The target was a lysozyme inhibitor LprI N-terminal domain-containing protein from Paraburkholderia, possibly a single domain of it. Its site was a largely helical surface where hydrophobic side chains lay among lysines and arginines. The binder was a nanobody, and both chains are numbered sequentially. All structures and changes in binding came from computation, and none was checked by measurement.

Target sequence: MLADSVKLYAYIRKISSGDKRIALDANYKLWGEKIKSDCNLIGFAFNEWKNEYSPDTDFQIAACRQKVAAQEFEFYKSLTCPDDMETSAAPKCAAIQKVLGAGR

Starting nanobody: QVQLQESGGGLVQPGGSLRLSCAASGSDFSDDLVGWYRQVPGKERELVATIDDDDYTTFADSARGRFTISRGNAKNTVYLQMNNLKPEDTAVYYCWSLSFDDDIPETWGQGTQVTVSS

Computed backbone of the complex, before any changes:
């Protein structure tokens, strides 16, 4: 299952406004573009930069999408629930942990 | 707690259209993030589209350009308009809501079947 960053993004968006929200929305769009760009190149590299198609390429592209999605998830998590839990006013982190459930 | 009921699924030919509805009861979801997931048998549920309390929308790449999501006038109903349907869109579609203020933040509907075949 791909990491689901939309829950984290939606929470951050809800508590943001103005120029900060604009920057957040732009960043989310860029992650979508990054997954397309990175994983297209992975497909090309797996086919040795030829115009041939292989079913194994689909597997490599799917693995790439999972990897980039996990990076996005960890990035948004770091904006609300950094590993250092001594942050003041960490109600943001408590809300995110509740949304992510027992597993996160 | 909010309860969700989907409707509008069915059988449609490729290229056709369907409109799914999600109605909230017990409480409303006007302040929640609301959306649609879908599940093909043997696979994990995947996100299709969301709409927040400001009507800001997001879409999975597979849905972008073909699907739209909107709230009803009373803001207790959310619609997924699906156009140019493809066999790959065949799945059970679940309404979903997320509240950041509730003890149980996620709510799921029971699902509605969408089948796209010639």
């Amino acid at each position: 299952m791909l990491a689901d960053s939309v829950k984290l993004y939606a929470y951050i968006r809800k508590i943001s406004s103005g120029d900060k929200r604009i920057a957040l929305d732009a960043n989310y769009k860029l992650w979508g573009e990054k997954i397309k760009s990175d994983c297209n190149l992975i497909g090309f590299a797996f086919n040795e930069w030829k115009n041939e198609y292989s079913p194994d390429t689909d597997f490599q592209i799917a693995a790439c999408r999972q990897k980039v999605a996990a990076q996005e998830f960890e990035f948004y998590k770091s904006l609300t629930c950094p590993d250092d839990m001594e942050t003041s006013a960490a109600p943001k982190c408590a809300a995110i942990q509740k949304v992510l459930g027992a597993g996160r | 707690q909010v309860q969700l009921q989907e409707s509008g699924g069915g059988l449609v030919q490729p290229g056709g259209s369907l409109r799914l509805s999600c109605a909230a009861s017990g409480s409303d979801f006007s302040d929640d993030l609301v959306g649609w997931y879908r599940q093909v048998p043997g696979k994990e549920r995947e996100l299709v589209a969301t709409i927040d309390d400001d009507d800001y929308t997001t879409f999975a790449d597979s849905a972008r350009g073909r699907f739209t999501i909107s709230r009803g006038n009373a803001k207790n109903t959310v619609y997924l308009q699906m156009n140019n349907l493809k066999p790959e869109d065949t799945a059970v579609y679940y309404c979903w809501s997320l509240s950041f203020d509730d003890d149980i933040p996620e709510t799921w509907g029971q699902g509605t079947q969408v089948t796209v075949s010639s």

This nanobody was the initial reference. Each variant was built from the best design so far and compared with it.

The first variant combined Leu33Thr in CDR1 with Glu106Ser in CDR3 and was predicted to be severely damaging. Leu33 had packed against target Ala10, and Glu106 had formed a salt bridge with target Lys7. The substitutions removed hydrophobic surface and a complementary charge, but no reliable complex emerged to show which mattered.

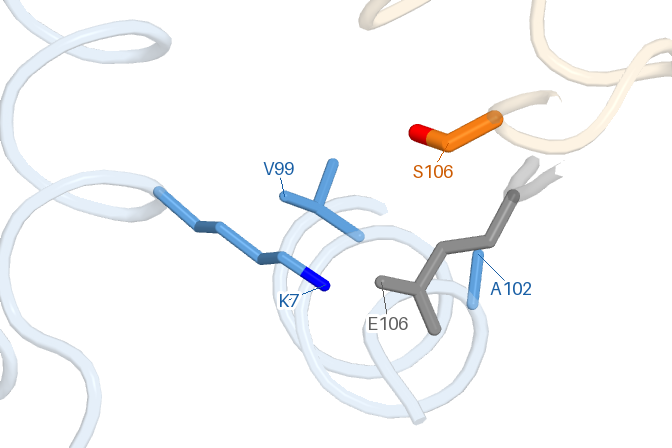
Glu106Ser is shown near target Lys7 and Val99, with the old side chain gray, the new one orange and target residues blue. Here and below, any dashes link polar atoms that lie close in one sampled model; only those that persist from model to model count as bonds in the text.

Thr58Ile in CDR2, together with Leu98Ile in CDR3, was computed to be favorable. Thr58 had only grazed target Tyr9 and Tyr28, whereas isoleucine packed against both and against Val6. Ile98, by contrast, gave up leucine's packing on target Lys7 and Val99. Replacing a hydroxyl with hydrocarbon beside a hydrophobic patch plausibly explained the gain, although neither substitution was tested alone. This variant became the reference.

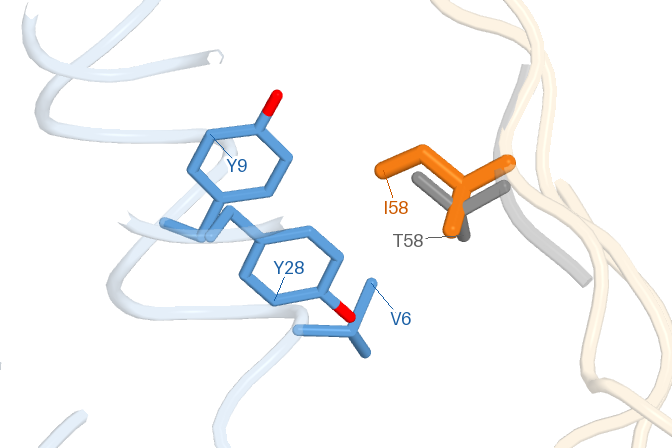
Thr58Ile is shown with target Val6, Tyr9 and Tyr28.

Ile98Leu and Phe100Trp, both in CDR3, were predicted to be tolerated. Leucine recovered its packing on target Lys7 and Val99. Tryptophan retained the phenylalanine's contacts with target Ala10, Tyr11 and Lys14 but not Leu100, suggesting that either ring could cover this patch. The reference was unchanged.

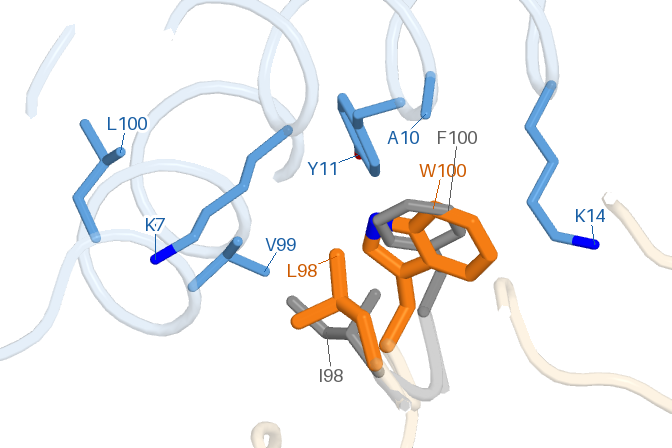
Phe100Trp and Ile98Leu are shown with target Lys7, Ala10, Tyr11, Lys14, Val99 and Leu100.

The calculation strongly disfavored Leu33Met paired with Trp96Pro in CDR3. Methionine still packed on target Ala10, but proline made no stable contact where tryptophan had lain against target Lys7, and the nanobody shifted. An indole offers a broad face to a lysine's hydrocarbon chain; proline lacks that face and may also have strained the backbone.

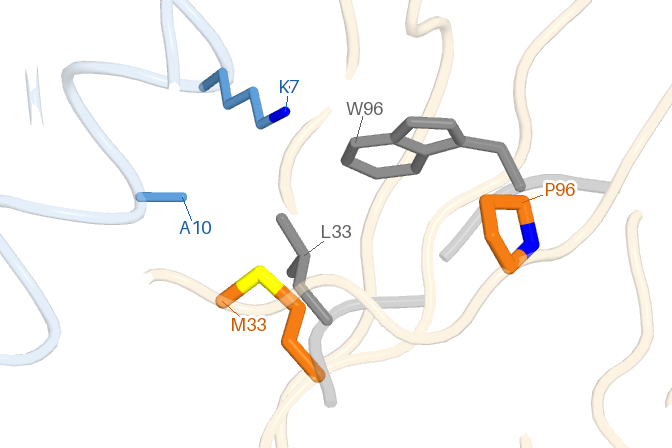
Leu33Met and Trp96Pro are shown with target Lys7 and Ala10.

With Leu33Phe and the CDR2 substitution Tyr56Arg, predicted binding was much weaker. Tyr56 had hydrogen-bonded to target Tyr9 and packed against Tyr9 and Arg13. No dependable pose was found, so repulsion between the new arginine and target Arg13, or crowding of target Ala10 by phenylalanine, remained conjecture.

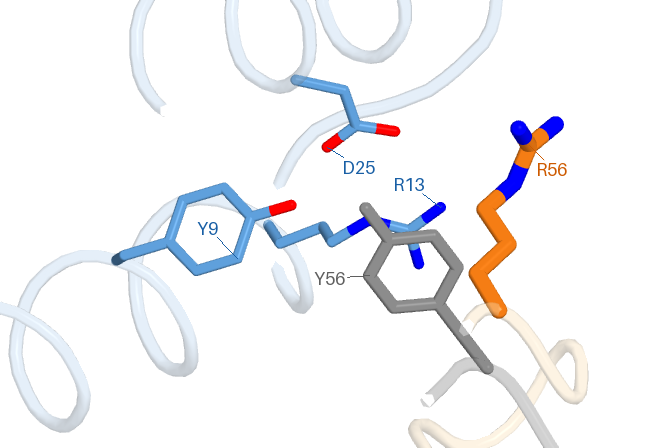
Tyr56Arg is shown near target Tyr9, Arg13 and Asp25.

Leu33Val with Phe100Asn was computed to be highly unfavorable. In a shifted pose, valine kept the contact with target Ala10 and reached Lys14. Asparagine merely brushed target Lys14, abandoning the rest of the patch that phenylalanine had covered. A small polar amide was probably a poor replacement for the ring.

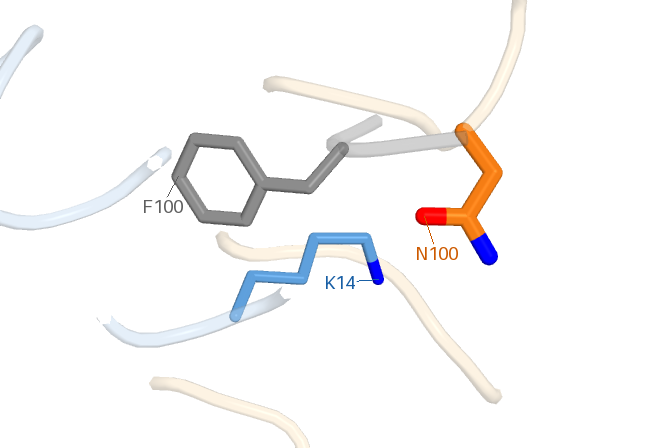
Phe100Asn is shown near target Lys14, with the old binder laid onto the new pose.

Leu33Pro and the CDR2 substitution Asp53Phe left predicted binding about the same. Proline maintained the packing on target Ala10. Position 53 exchanged its salt bridge with target Lys14 for packing on Arg21, while the nanobody moved and its Asp32 paired with Lys14 instead. Neighboring carboxylates thus appeared able to cover for one another. The reference was kept.

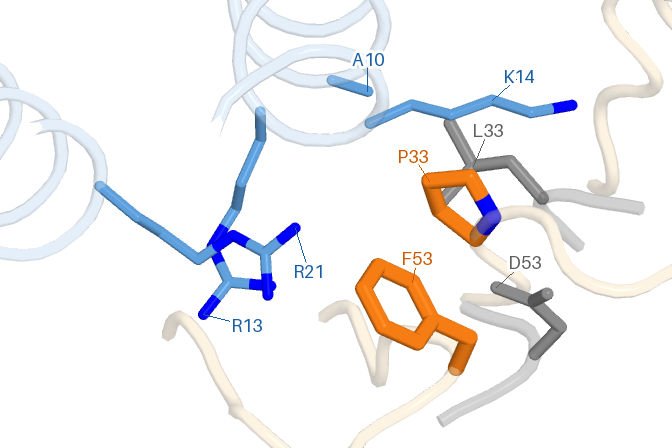
Asp53Phe and Leu33Pro are shown with target Ala10, Arg13, Lys14 and Arg21.

Two CDR3 substitutions, Trp96Ala and Ile104Val, were predicted to be very damaging. Trp96 had packed on target Lys7, and Ile104 on target Ile96, Val99 and Leu100. Neither shorter side chain held a steady contact, and the pose changed. Both positions probably needed their reach, although their contributions could not be separated.

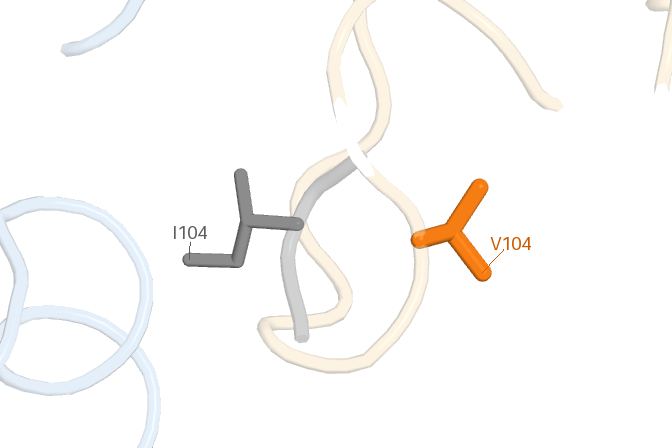
Ile104Val is shown with the old binder laid onto the new pose and no target residue close enough to draw.

Thr50Ile in CDR2, combined with Phe100Leu, was heavily disfavored by the calculation. Isoleucine turned a marginal contact with target Val6 into packing. Leucine, however, kept only target Tyr11 and Lys14, losing Ala10 and Leu100, and the nanobody's Ile104 lost target Val99. Together with the tryptophan and asparagine variants, this suggested that position 100 needed aromatic breadth as well as hydrophobicity.

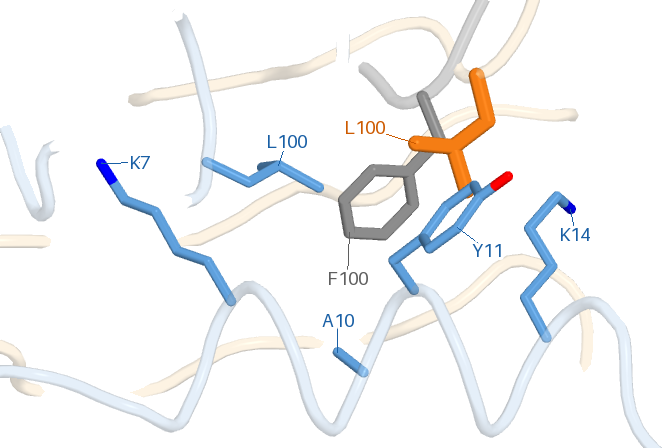
Phe100Leu is shown with target Lys7, Ala10, Tyr11, Lys14 and Leu100.

Predicted binding was far weaker with Tyr56Asp and Ile98Lys. Aspartate formed a salt bridge with target Arg21 but surrendered the tyrosine's hydrogen bond and packing. Lysine packed on target Lys7, which isoleucine had scarcely touched, bringing like charges together. The nanobody shifted and lost its Asp52 bridge to target Arg13. The new ion pairing apparently could not offset these costs.

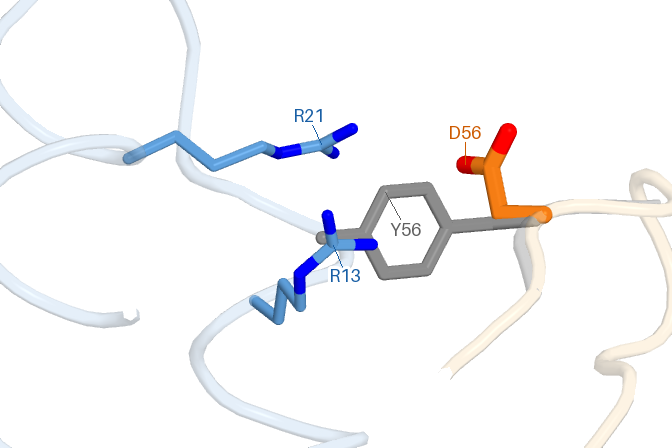
Tyr56Asp is shown with target Arg13 and Arg21, with the old binder laid onto the new pose.

Asp52Ala and Tyr56Val, both in CDR2, were computed to be roughly neutral. Alanine lost the salt bridge to target Arg13, and valine lost the contacts with target Tyr9, only skimming Arg13 and Asp25. In the adjusted pose, the nanobody's Asp53 and Asp54 both paired with Arg13, which may have compensated. The variant was not adopted.

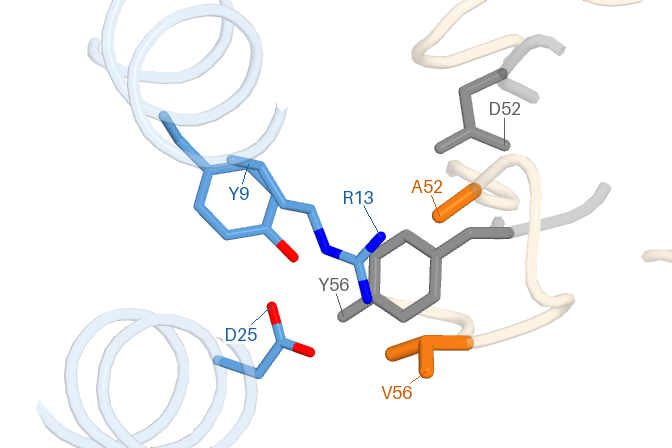
Tyr56Val and Asp52Ala are shown with target Tyr9, Arg13 and Asp25.

Asp53Gln with Tyr56Glu was predicted to be severely damaging. The pair removed the charge that had engaged target Lys14 and the ring that had met target Tyr9 and Arg13, and no credible complex was obtained. Since variants lacking either feature had been tolerated, the new charge at position 56 was a plausible cause, as with arginine and aspartate.

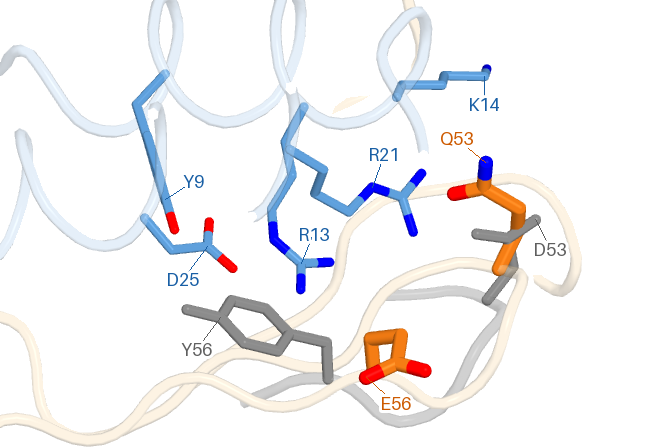
Tyr56Glu and Asp53Gln are shown near target Tyr9, Arg13, Lys14, Arg21 and Asp25.

Asp31Glu in CDR1 and Tyr56Met were together predicted to be tolerated. Aspartate had hardly reached target Lys14, whereas Glu31 made a salt bridge and a backbone hydrogen bond with it. Methionine preserved the packing on target Tyr9 and Arg13 without the hydrogen bond, and framework Tyr37 lost its contact with target Asp4. Gains and losses seemed to cancel, and the reference stood.

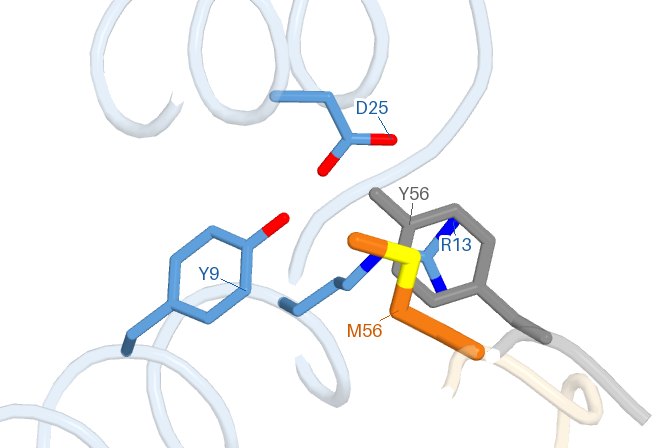
Tyr56Met is shown with target Tyr9, Arg13 and Asp25.

Tyr56His with Pro105Ser in CDR3 was favored by the calculation. Histidine, a smaller and usually neutral ring, kept both the hydrogen bond to target Tyr9 and the packing on Tyr9 and Arg13. Neither residue at 105 touched the target consistently. Elsewhere, the nanobody's Asp31 gained a backbone hydrogen bond to target Lys14, and its Asp54 a salt bridge to Arg13. The benefit may therefore have been indirect, and both substitutions entered the reference.

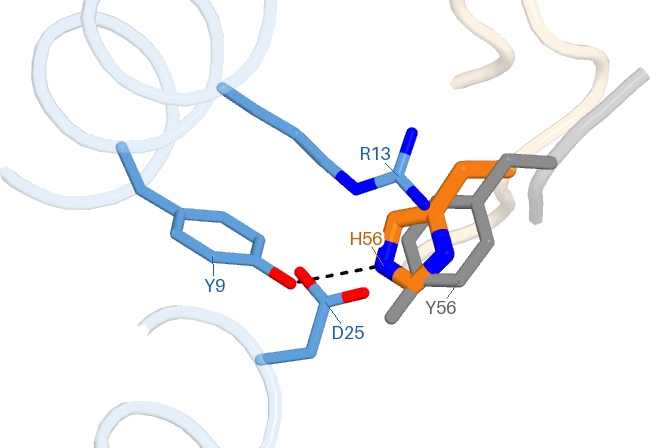
Tyr56His is shown with target Tyr9, Arg13 and Asp25.

For Asp31Gln with Asp52Trp, predicted binding was weaker. Glutamine lost the backbone hydrogen bond to target Lys14, and tryptophan replaced the Arg13 salt bridge with packing on target Tyr9, Ala10 and Arg13. The nanobody moved, separating its Leu33 from Ala10 and its Asp53 from Lys14. Because alanine had been accommodated at 52, bulk seemed a likelier problem there than lost charge.

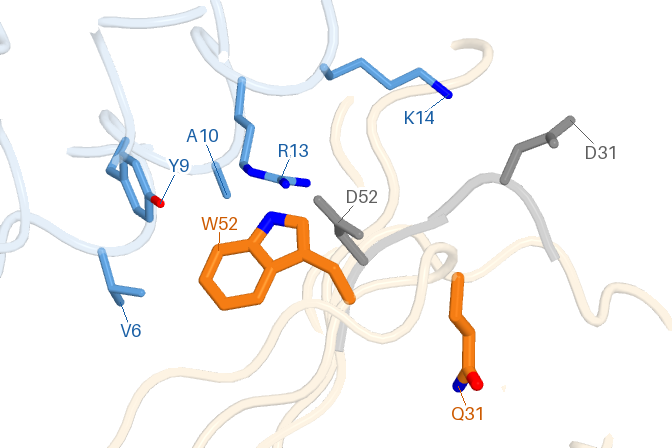
Asp52Trp and Asp31Gln are shown with target Val6, Tyr9, Ala10, Arg13 and Lys14.

Ile98Met and Glu106Asp were predicted to be advantageous. Isoleucine had made only glancing contact with target Val99, whereas the longer, flexible methionine packed on both Lys7 and Val99. Aspartate gave up the salt bridge to target Lys7 and rested against Val99, while the nanobody's Ile104 gained packing on target Tyr11. Closer CDR3 packing may have outweighed the lost ion pair, and both substitutions were retained.

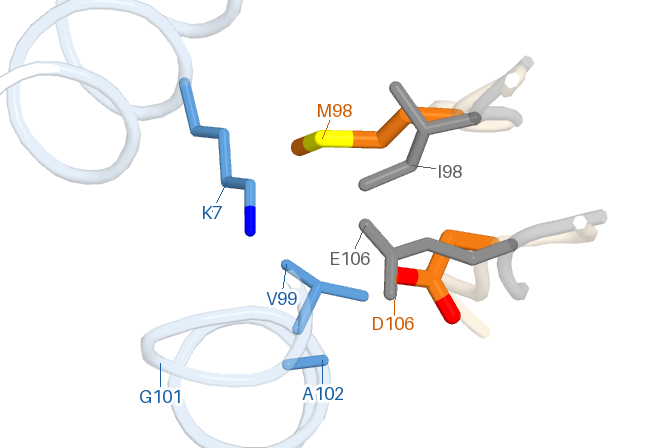
Glu106Asp and Ile98Met are shown with target Lys7, Val99, Gly101 and Ala102.

That variant was the best overall, with a confidently modelled interface and much stronger predicted binding than the start. It carried Tyr56His, Thr58Ile, Leu98Met, Pro105Ser and Glu106Asp.

Final nanobody: QVQLQESGGGLVQPGGSLRLSCAASGSDFSDDLVGWYRQVPGKERELVATIDDDDHTIFADSARGRFTISRGNAKNTVYLQMNNLKPEDTAVYYCWSMSFDDDISDTWGQGTQVTVSS

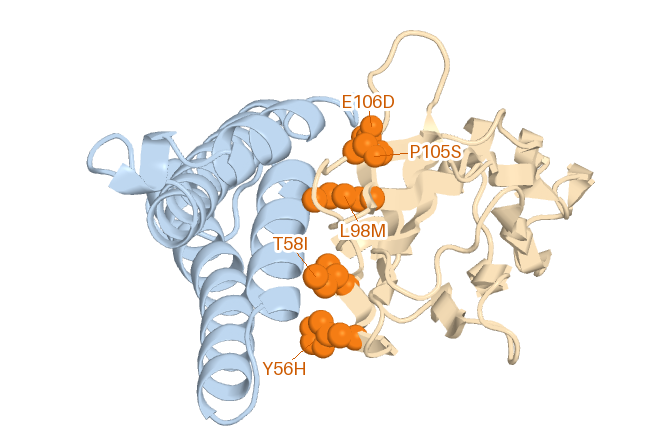
The final complex is shown with the target pale blue, the binder pale orange and side chains that differ from the start as orange spheres.

The predictions favored a binder with hydrophobic packing bordered by acidic residues. In CDR3, this meant Trp96 against target Lys7, an aromatic residue at 100 over target Ala10, Tyr11 and Lys14, and Met98 and Ile104 against target Val99, with Asp103 pairing with target Lys98. In CDR2, they favored Ile58 on target Val6, Tyr9 and Tyr28, and an uncharged residue at 56, with histidine in the best design. Aspartates at 52 to 54 complemented target Arg13, Lys14 and Arg21, although individual salt bridges appeared replaceable. Leucine at 33, against target Ala10, was the safest choice, as only the proline variant matched it.

The calculations disfavored variants with a charge at 56, lysine at 98, tryptophan at 52, smaller side chains at 96 or 104, or a nonaromatic residue at 100. Because substitutions were always paired, each preference remained an inference.